The target was a DUF433 domain-containing protein from unclassified Halobacteriales.

Target sequence: MARSETDGRPIVRTEGTLGGDPRIEGTRIGVHHVVYPILEGEYSIEHMVTVTYPDLSERDVLSALAYYIEHREEVDRVRRENDRVPENAITGPEDLPPELRSE

Starting antibody Fv, numbered sequentially along each chain: VH: EVQLQQSGAELVKPGASVKLSCTASGFSKSELFFHWVKQRPEQGLEWIGRINTDTGNIKYDPKFQGKATITADTSSNTAYLQLSSLTSEDTAVYYCARGDDLEYWGQGTTLTVSS VL: DIVLTQSQKFMSTSVGDRVSVTCKASQNVLFLFAWYQQKPGQSPKALIYSATYRESGVPDRFTGSGSGTDFTLTISNVQSEDLAEYFCQQHLGGLPTFGGGTKLEIK

This is the structural model for those sequences.
Amino acid sequence: MARSETDGRPIVRTEGTLGGDPRIEGTRIGVHHVVYPILEGEYSIEHMVTVTYPDLSERDVLSALAYYIEHREEVDRVRRENDRVPENAITGPEDLPPELRSE
Amino acid sequence: EVQLQQSGAELVKPGASVKLSCTASGFSKSELFFHWVKQRPEQGLEWIGRINTDTGNIKYDPKFQGKATITADTSSNTAYLQLSSLTSEDTAVYYCARGDDLEYWGQGTTLTVSS
Amino acid sequence: DIVLTQSQKFMSTSVGDRVSVTCKASQNVLFLFAWYQQKPGQSPKALIYSATYRESGVPDRFTGSGSGTDFTLTISNVQSEDLAEYFCQQHLGGLPTFGGGTKLEIK
């Protein structure tokens, strides 16, 4: 059955894209990139699709929010790991997704 | 594998127009945009604009409004950059690129505008 | 327009060193930020996207950090093939702009 205009793009995971983190299909925009600015009250859905990501639809944002609700612990972990890494000079395999580290 | 193949070098006179091309192969259908970027040694990289090949929507940097015209032919996976009223300031290497983060780049086309 | 400033136009280093290339955005661009490498005579090659993620095939000695307005590309254990110009890029709102570039020379 053809996708209706009320459907957002699916949330997918692909090894090698965003380290395998959940994302909007056809983009390199992660669920964690979308949901937290909204949930934390910084941006409206309308702002996200008109100013920040003009190539997303509101339905795409809703798909990310729905994914977060069903997978909260996963997405929260993704956020914590991404918030943590950039502040130190990284000199080794910890820059890789855990499944690629040799330890 | 993805590839972006650009048309060959051009030598043109001031006041003329030129049309450069970029043909894509190996890209997913979810990859929607062709971008054009100008590079001069002293001016660095300048984004010209992009076309969404699914909707036909085009965005330009204001500096290139009226100078550049971006088109595409979806049947041949080819984007075009037309530059009008050429001057010596248009002498540059022109790149096509794809991806939301411009992660794929063509080999570049050298345009020389000389009397 | 969002202006990206790379205050270091030239940097010189030696094989085995660690260097950091910085880029400052004139406004908050979130994570909509990338780094590119351009070796002499070549087209730009994407290194880092979304501020911190390496493109496929990029060695792990390249790391991106920062968000918002202040961004850093760190090259650990510099190799002779890292001789290049490095550009930052942002694309908030689908309107890319680039930094002026930093040329890295290897002594």

All structures and binding outcomes described here were computed rather than measured.

## Trial 1: heavy S30T

The edit S30T added a methyl group to a CDR-H1 serine that made no consistent contact with the target. It was predicted to be neutral. Threonine did not engage the target either, and the starting Fv remained the working design.

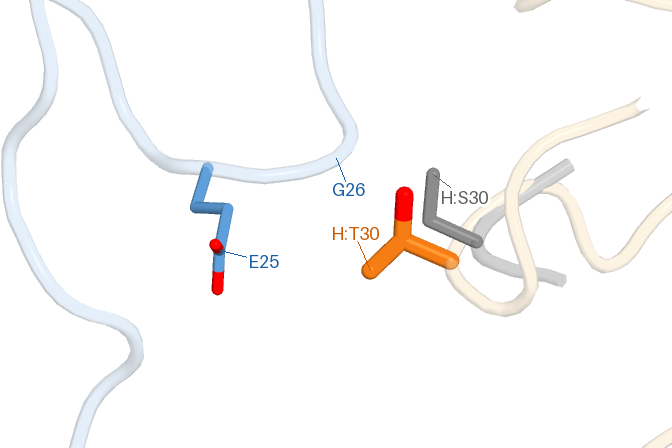
Heavy S30T near target E25 and G26, with the old side chain gray, the new one orange and target residues blue. Here and below, any dashes link polar atoms that lie close in one sampled model; a bond that most other predictions lack is treated as absent in the text.

## Trial 2: light F31R

Light F31, in CDR-L1, rested against target H33 before it was changed to arginine. Predicted binding was weaker, and the edit was dropped. The complex could not be modelled reliably, but a flexible, charged chain was probably a poor substitute for a flat ring beside the histidine.

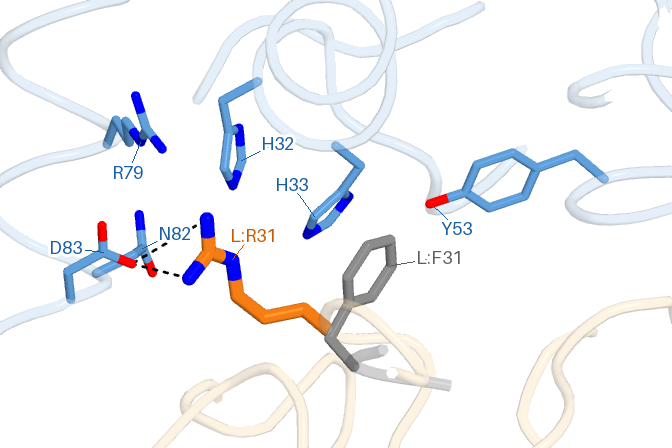
Light F31R with target H32, H33, Y53, R79, N82 and D83.

## Trial 3: light L30V

L30V shortened a CDR-L1 side chain that touched target Y43 and T52. The edit was expected to reduce affinity and was not kept. Valine still met Y43 but lost T52, suggesting that it lacked the reach to span this patch.

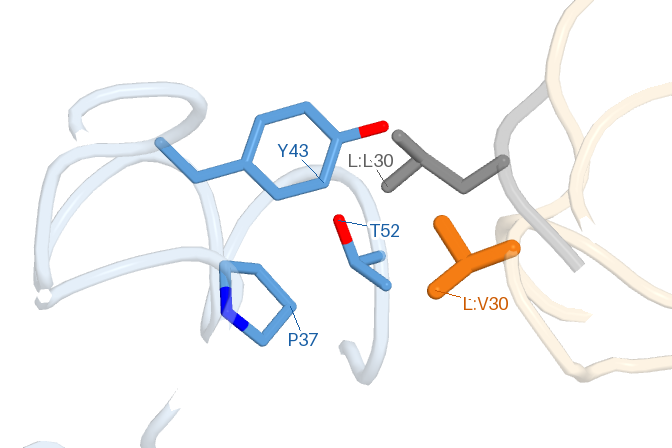
Light L30V beside target P37, Y43 and T52.

## Trial 4: light G93N

Asparagine replaced light G93, a CDR-L3 residue whose backbone hydrogen-bonded to that of target T52. The variant was predicted to bind worse, so glycine stayed.

The Fv shifted, with light N93 lying against target V51. The backbone bond disappeared, light L92 left target T52, and heavy D100 came close to the like-charged target D55. Glycine's small size and conformational freedom had probably let the backbones meet.

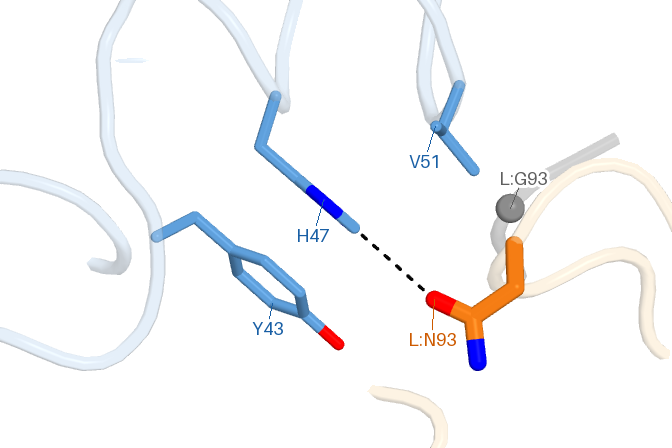
Light G93N near target Y43, H47 and V51, with the old binder superimposed on the new pose.

## Trial 5: light S50R

In CDR-L2, light S50 only grazed target L18, R28 and H33. Changing it to arginine was predicted to diminish binding, and serine was retained. No dependable arrangement of the complex emerged. The long cation may have crowded the site or been repelled by target R28.

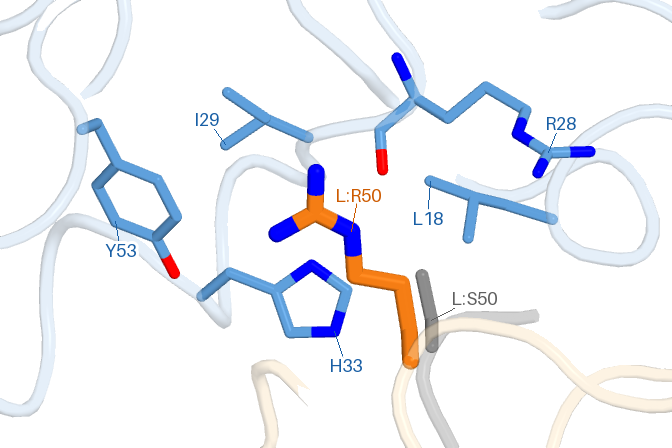
Light S50R among target L18, R28, I29, H33 and Y53.

## Trial 6: light F31L

F31L exchanged the CDR-L1 ring that lay on target H33 for a branched aliphatic group. Predicted binding was much weaker, and the edit was discarded. The Fv could not be placed with confidence. Since neither leucine nor arginine stood in for phenylalanine, the position seemed to need aromatic shape, beyond hydrophobicity or bulk alone.

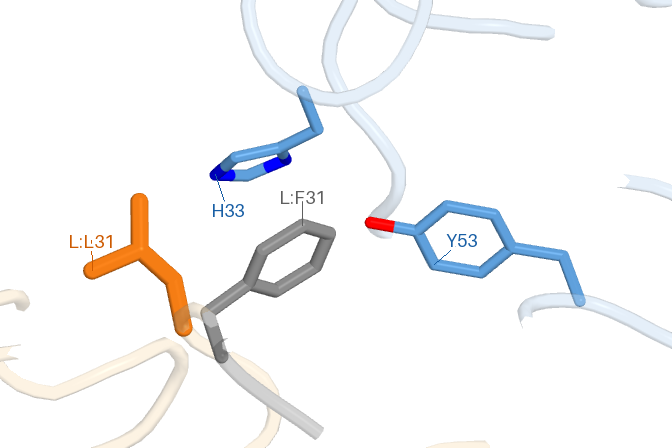
Light F31L beside target H33 and Y53.

## Trial 7: light G93Y

Tyrosine was introduced at light G93, the CDR-L3 partner of the target T52 backbone. The edit was predicted to be strongly deleterious and was set aside. The binding geometry became uncertain, plausibly because a phenol ring could not fit where the main chains approached so closely.

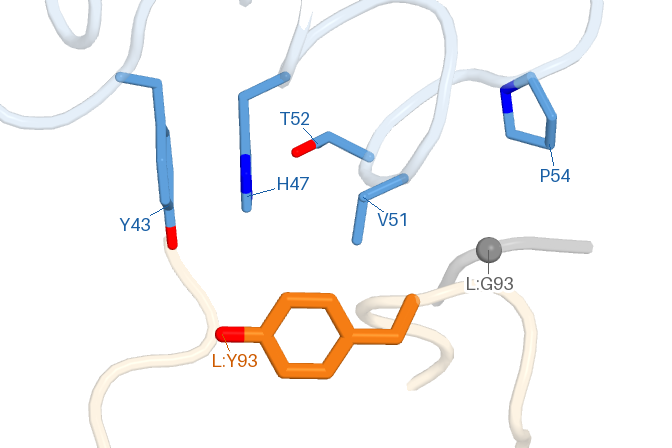
Light G93Y with target Y43, H47, V51, T52 and P54.

## Trial 8: light Y49L

Y49L altered a framework tyrosine that packed against target L18 and R28 and hydrogen-bonded to the L18 backbone. This variant was predicted to bind far worse, leaving the working design unchanged. Its contacts could not be assigned reliably. Leucine offered neither a hydroxyl for the backbone nor an aromatic face for the arginine, and either loss could have mattered.

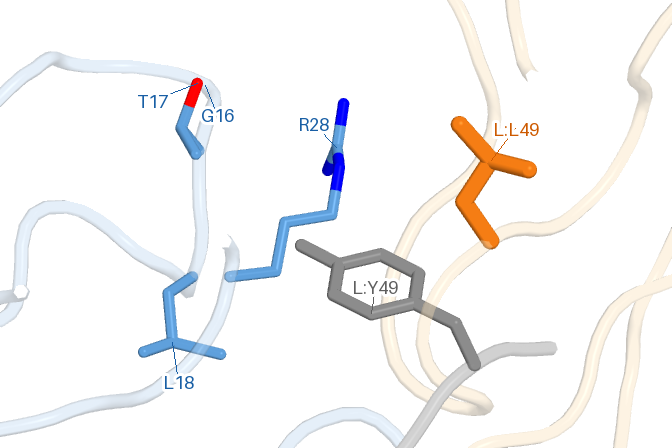
Light Y49L near target G16, T17, L18 and R28.

## Trial 9: light P96A

Light P96, a CDR-L3 residue with no persistent target contact, became alanine. The edit was expected to enhance affinity greatly, and it entered the working design.

Alanine made no lasting contact either, although the Fv settled differently on the target. Direct contacts therefore did not explain the gain. Removing proline's backbone constraint may have let the loop, or the pairing of heavy and light domains, adjust.

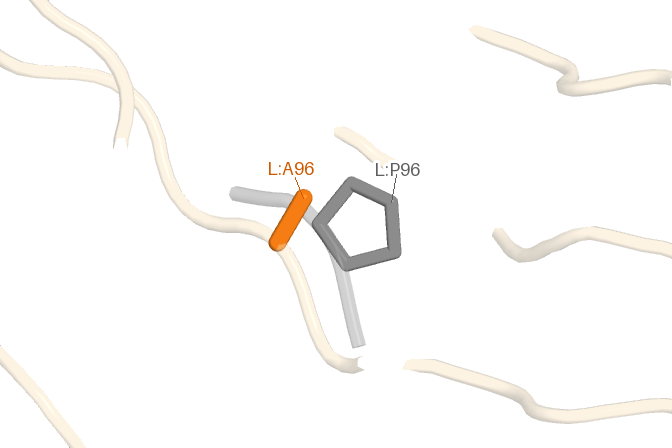
Light P96A, with no target residue close enough to be drawn.

## Trial 10: light L30M

In the new working design, light L30 of CDR-L1 touched target Y43. Replacing it with methionine left predicted binding about the same, and leucine was kept.

Methionine reached target P37, Y43 and T52, while light N28 gained a hydrogen bond to target E42. The cost of ordering a more flexible side chain may have offset these additions.

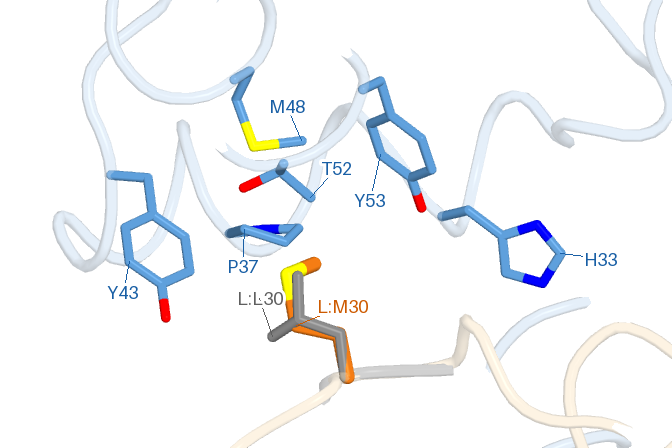
Light L30M with target H33, P37, Y43, M48, T52 and Y53, the old binder overlaid on the new pose.

## Trial 11: light E55W

E55W placed tryptophan where a CDR-L2 glutamate had formed a salt bridge with target R28. It was predicted to diminish binding sharply and was not adopted.

Tryptophan lay against R28, but the glutamate's ion pair was gone. Heavy D101 also lost its salt bridge to that arginine, and heavy E103 no longer packed against it. A new bridge from heavy E31 to R28 apparently could not make up for the disturbed acidic cluster.

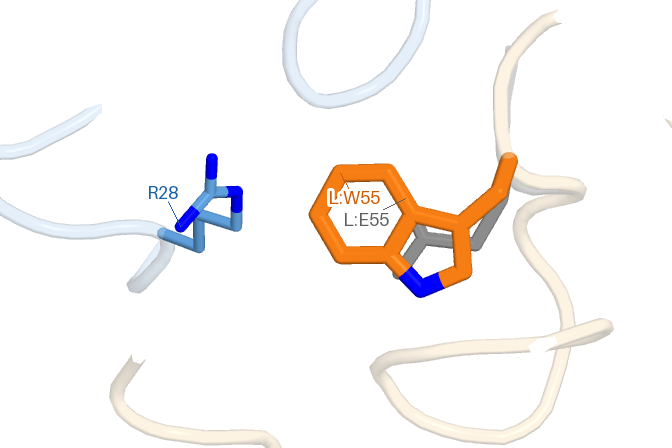
Light E55W next to target R28.

## Trial 12: heavy K29R

Arginine took the place of heavy K29, a CDR-H1 lysine without a stable partner on the target. Affinity was expected to be essentially unchanged, and lysine stayed. The edit conserved the charge and created no contact, which probably explained its lack of effect.

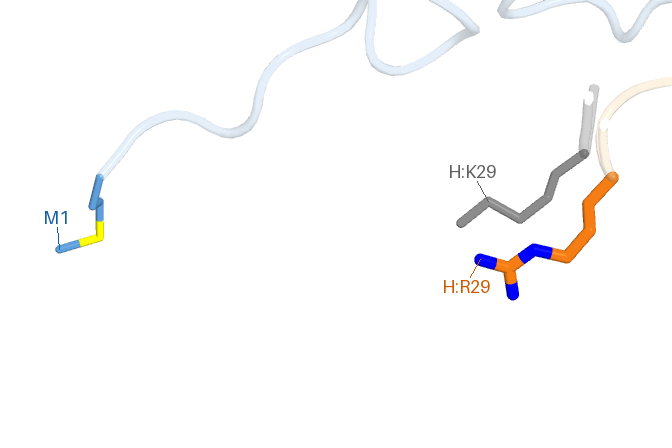
Heavy K29R with target M1.

## Trial 13: heavy L32I

L32I moved the branch point of another CDR-H1 side chain that had no regular contact with the target. The edit was predicted to be neutral and was not carried forward. Isoleucine was likewise unengaged, so the interface seemed indifferent to the choice of isomer.

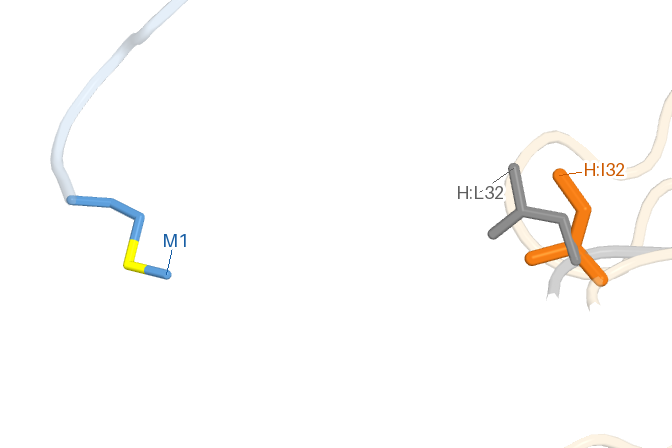
Heavy L32I with target M1.

## Trial 14: heavy R50K

Heavy R50, in CDR-H2, formed a salt bridge with target D55. With lysine in its place, the Fv was predicted to bind worse, and arginine was retained. The bridge survived, but the binder shifted. Charge alone thus appeared insufficient, and the reach and hydrogen-bonding geometry of the guanidinium group may have held the Fv in a more favorable position.

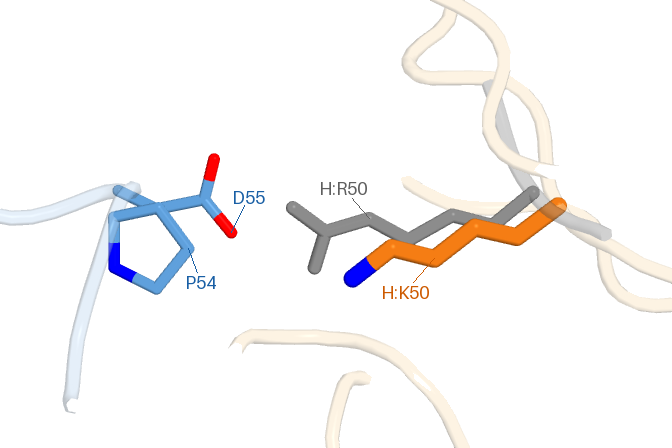
Heavy R50K beside target P54 and D55.

## Trial 15: light Y53F

Y53F removed the hydroxyl from a CDR-L2 tyrosine that touched target L18 and N82 and hydrogen-bonded to target D21, H32 and N82. The edit was predicted to boost binding, and it joined light P96A in the working design.

The Fv moved, the ring now rested on target L18 and G19, and light L30 parted from target Y43. The lost hydrogen bonds may have barely repaid the cost of stripping water from the hydroxyl, or may have held the ring away from a better nonpolar fit.

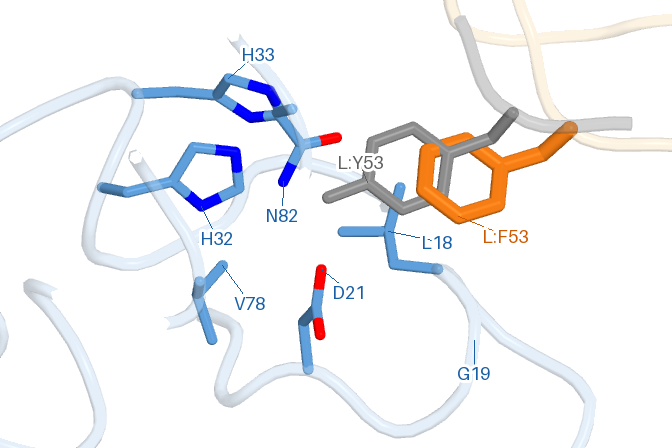
Light Y53F among target L18, G19, D21, H32, H33, V78 and N82.

## Trial 16: light G93W

Light G93 in CDR-L3, still hydrogen-bonded to the main chain of target T52, was changed to tryptophan. This edit was expected to reduce affinity severely and was rejected. No trustworthy model of the complex resulted. Together with asparagine and tyrosine, tryptophan pointed to a tight site where large side chains were especially costly.

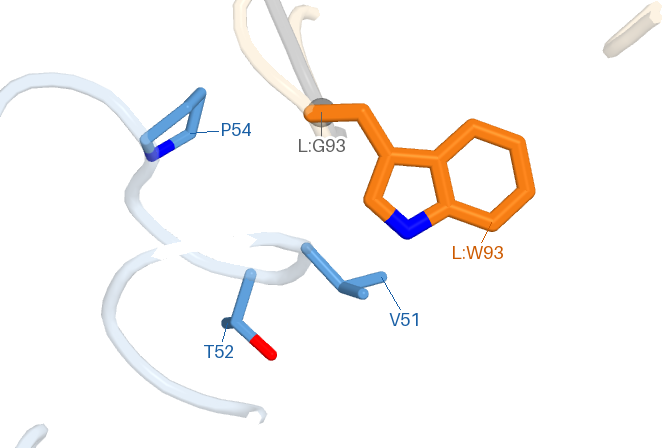
Light G93W near target V51, T52 and P54.

## Trial 17: light S50G

S50G deleted a CDR-L2 side chain that brushed target L18 and R28. Predicted binding was about as strong as before, so serine remained. Glycine made no sustained contact, the Fv shifted, and light Y49 ceased to pack against target L18. Given the earlier result with arginine, small size seemed to matter more here than the serine hydroxyl.

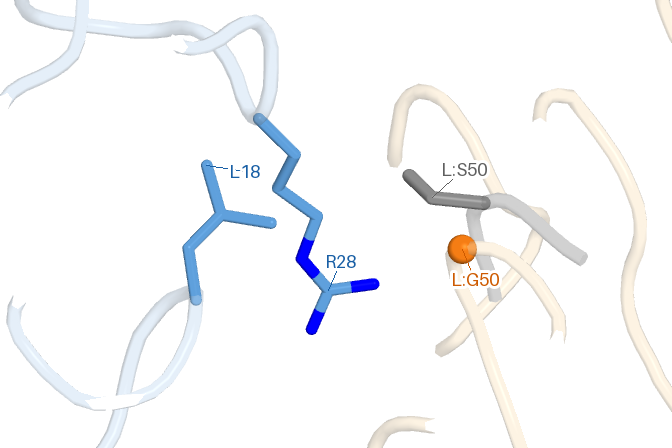
Light S50G beside target L18 and R28.

## The final design and the target's preferences

The best design combined light P96A and light Y53F and was predicted to bind far better than the starting Fv.

Final sequence: VH: EVQLQQSGAELVKPGASVKLSCTASGFSKSELFFHWVKQRPEQGLEWIGRINTDTGNIKYDPKFQGKATITADTSSNTAYLQLSSLTSEDTAVYYCARGDDLEYWGQGTTLTVSS VL: DIVLTQSQKFMSTSVGDRVSVTCKASQNVLFLFAWYQQKPGQSPKALIYSATFRESGVPDRFTGSGSGTDFTLTISNVQSEDLAEYFCQQHLGGLATFGGGTKLEIK

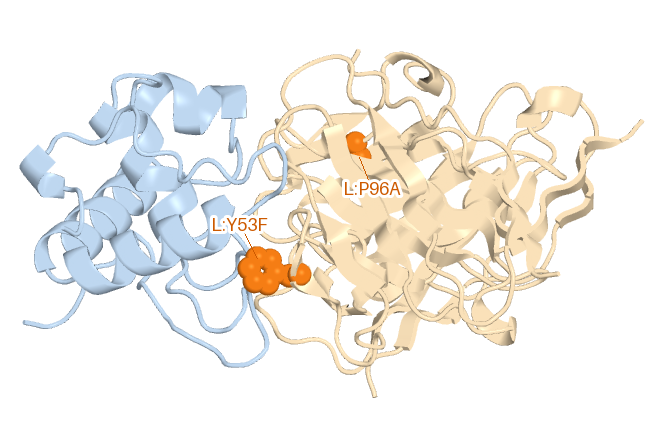
The whole final complex, with the target pale blue, the binder pale orange and the side chains changed by light P96A and Y53F as orange spheres.

The predictions favored acidic side chains around target R28, supplied by heavy D101, heavy E103 and light E55. Opposite target D55, which heavy F33 also touched, they preferred arginine to lysine at heavy position 50.

The light chain provided most of the packing. Aromatic rings were favored at light F31, against target H33, and at light Y49, against target L18 and R28, where the tyrosine also bonded to the L18 backbone. At light position 53, phenylalanine on target L18 and G19 was preferred to tyrosine. Light L32, L92 and S65 met target Y53, T52 and P86, respectively, but were not varied.

Elsewhere in the light chain, the predictions favored small residues: glycine at 93 for the backbone bond to target T52, serine or glycine at 50, and alanine over proline at 96. They argued against adding bulk at 93, placing arginine at 50, removing the rings at 31 or 49, trading the acid at 55 for tryptophan and, at least in the starting Fv, shortening L30 to valine. Conservative edits at heavy positions 29, 30 and 32 offered no predicted gain.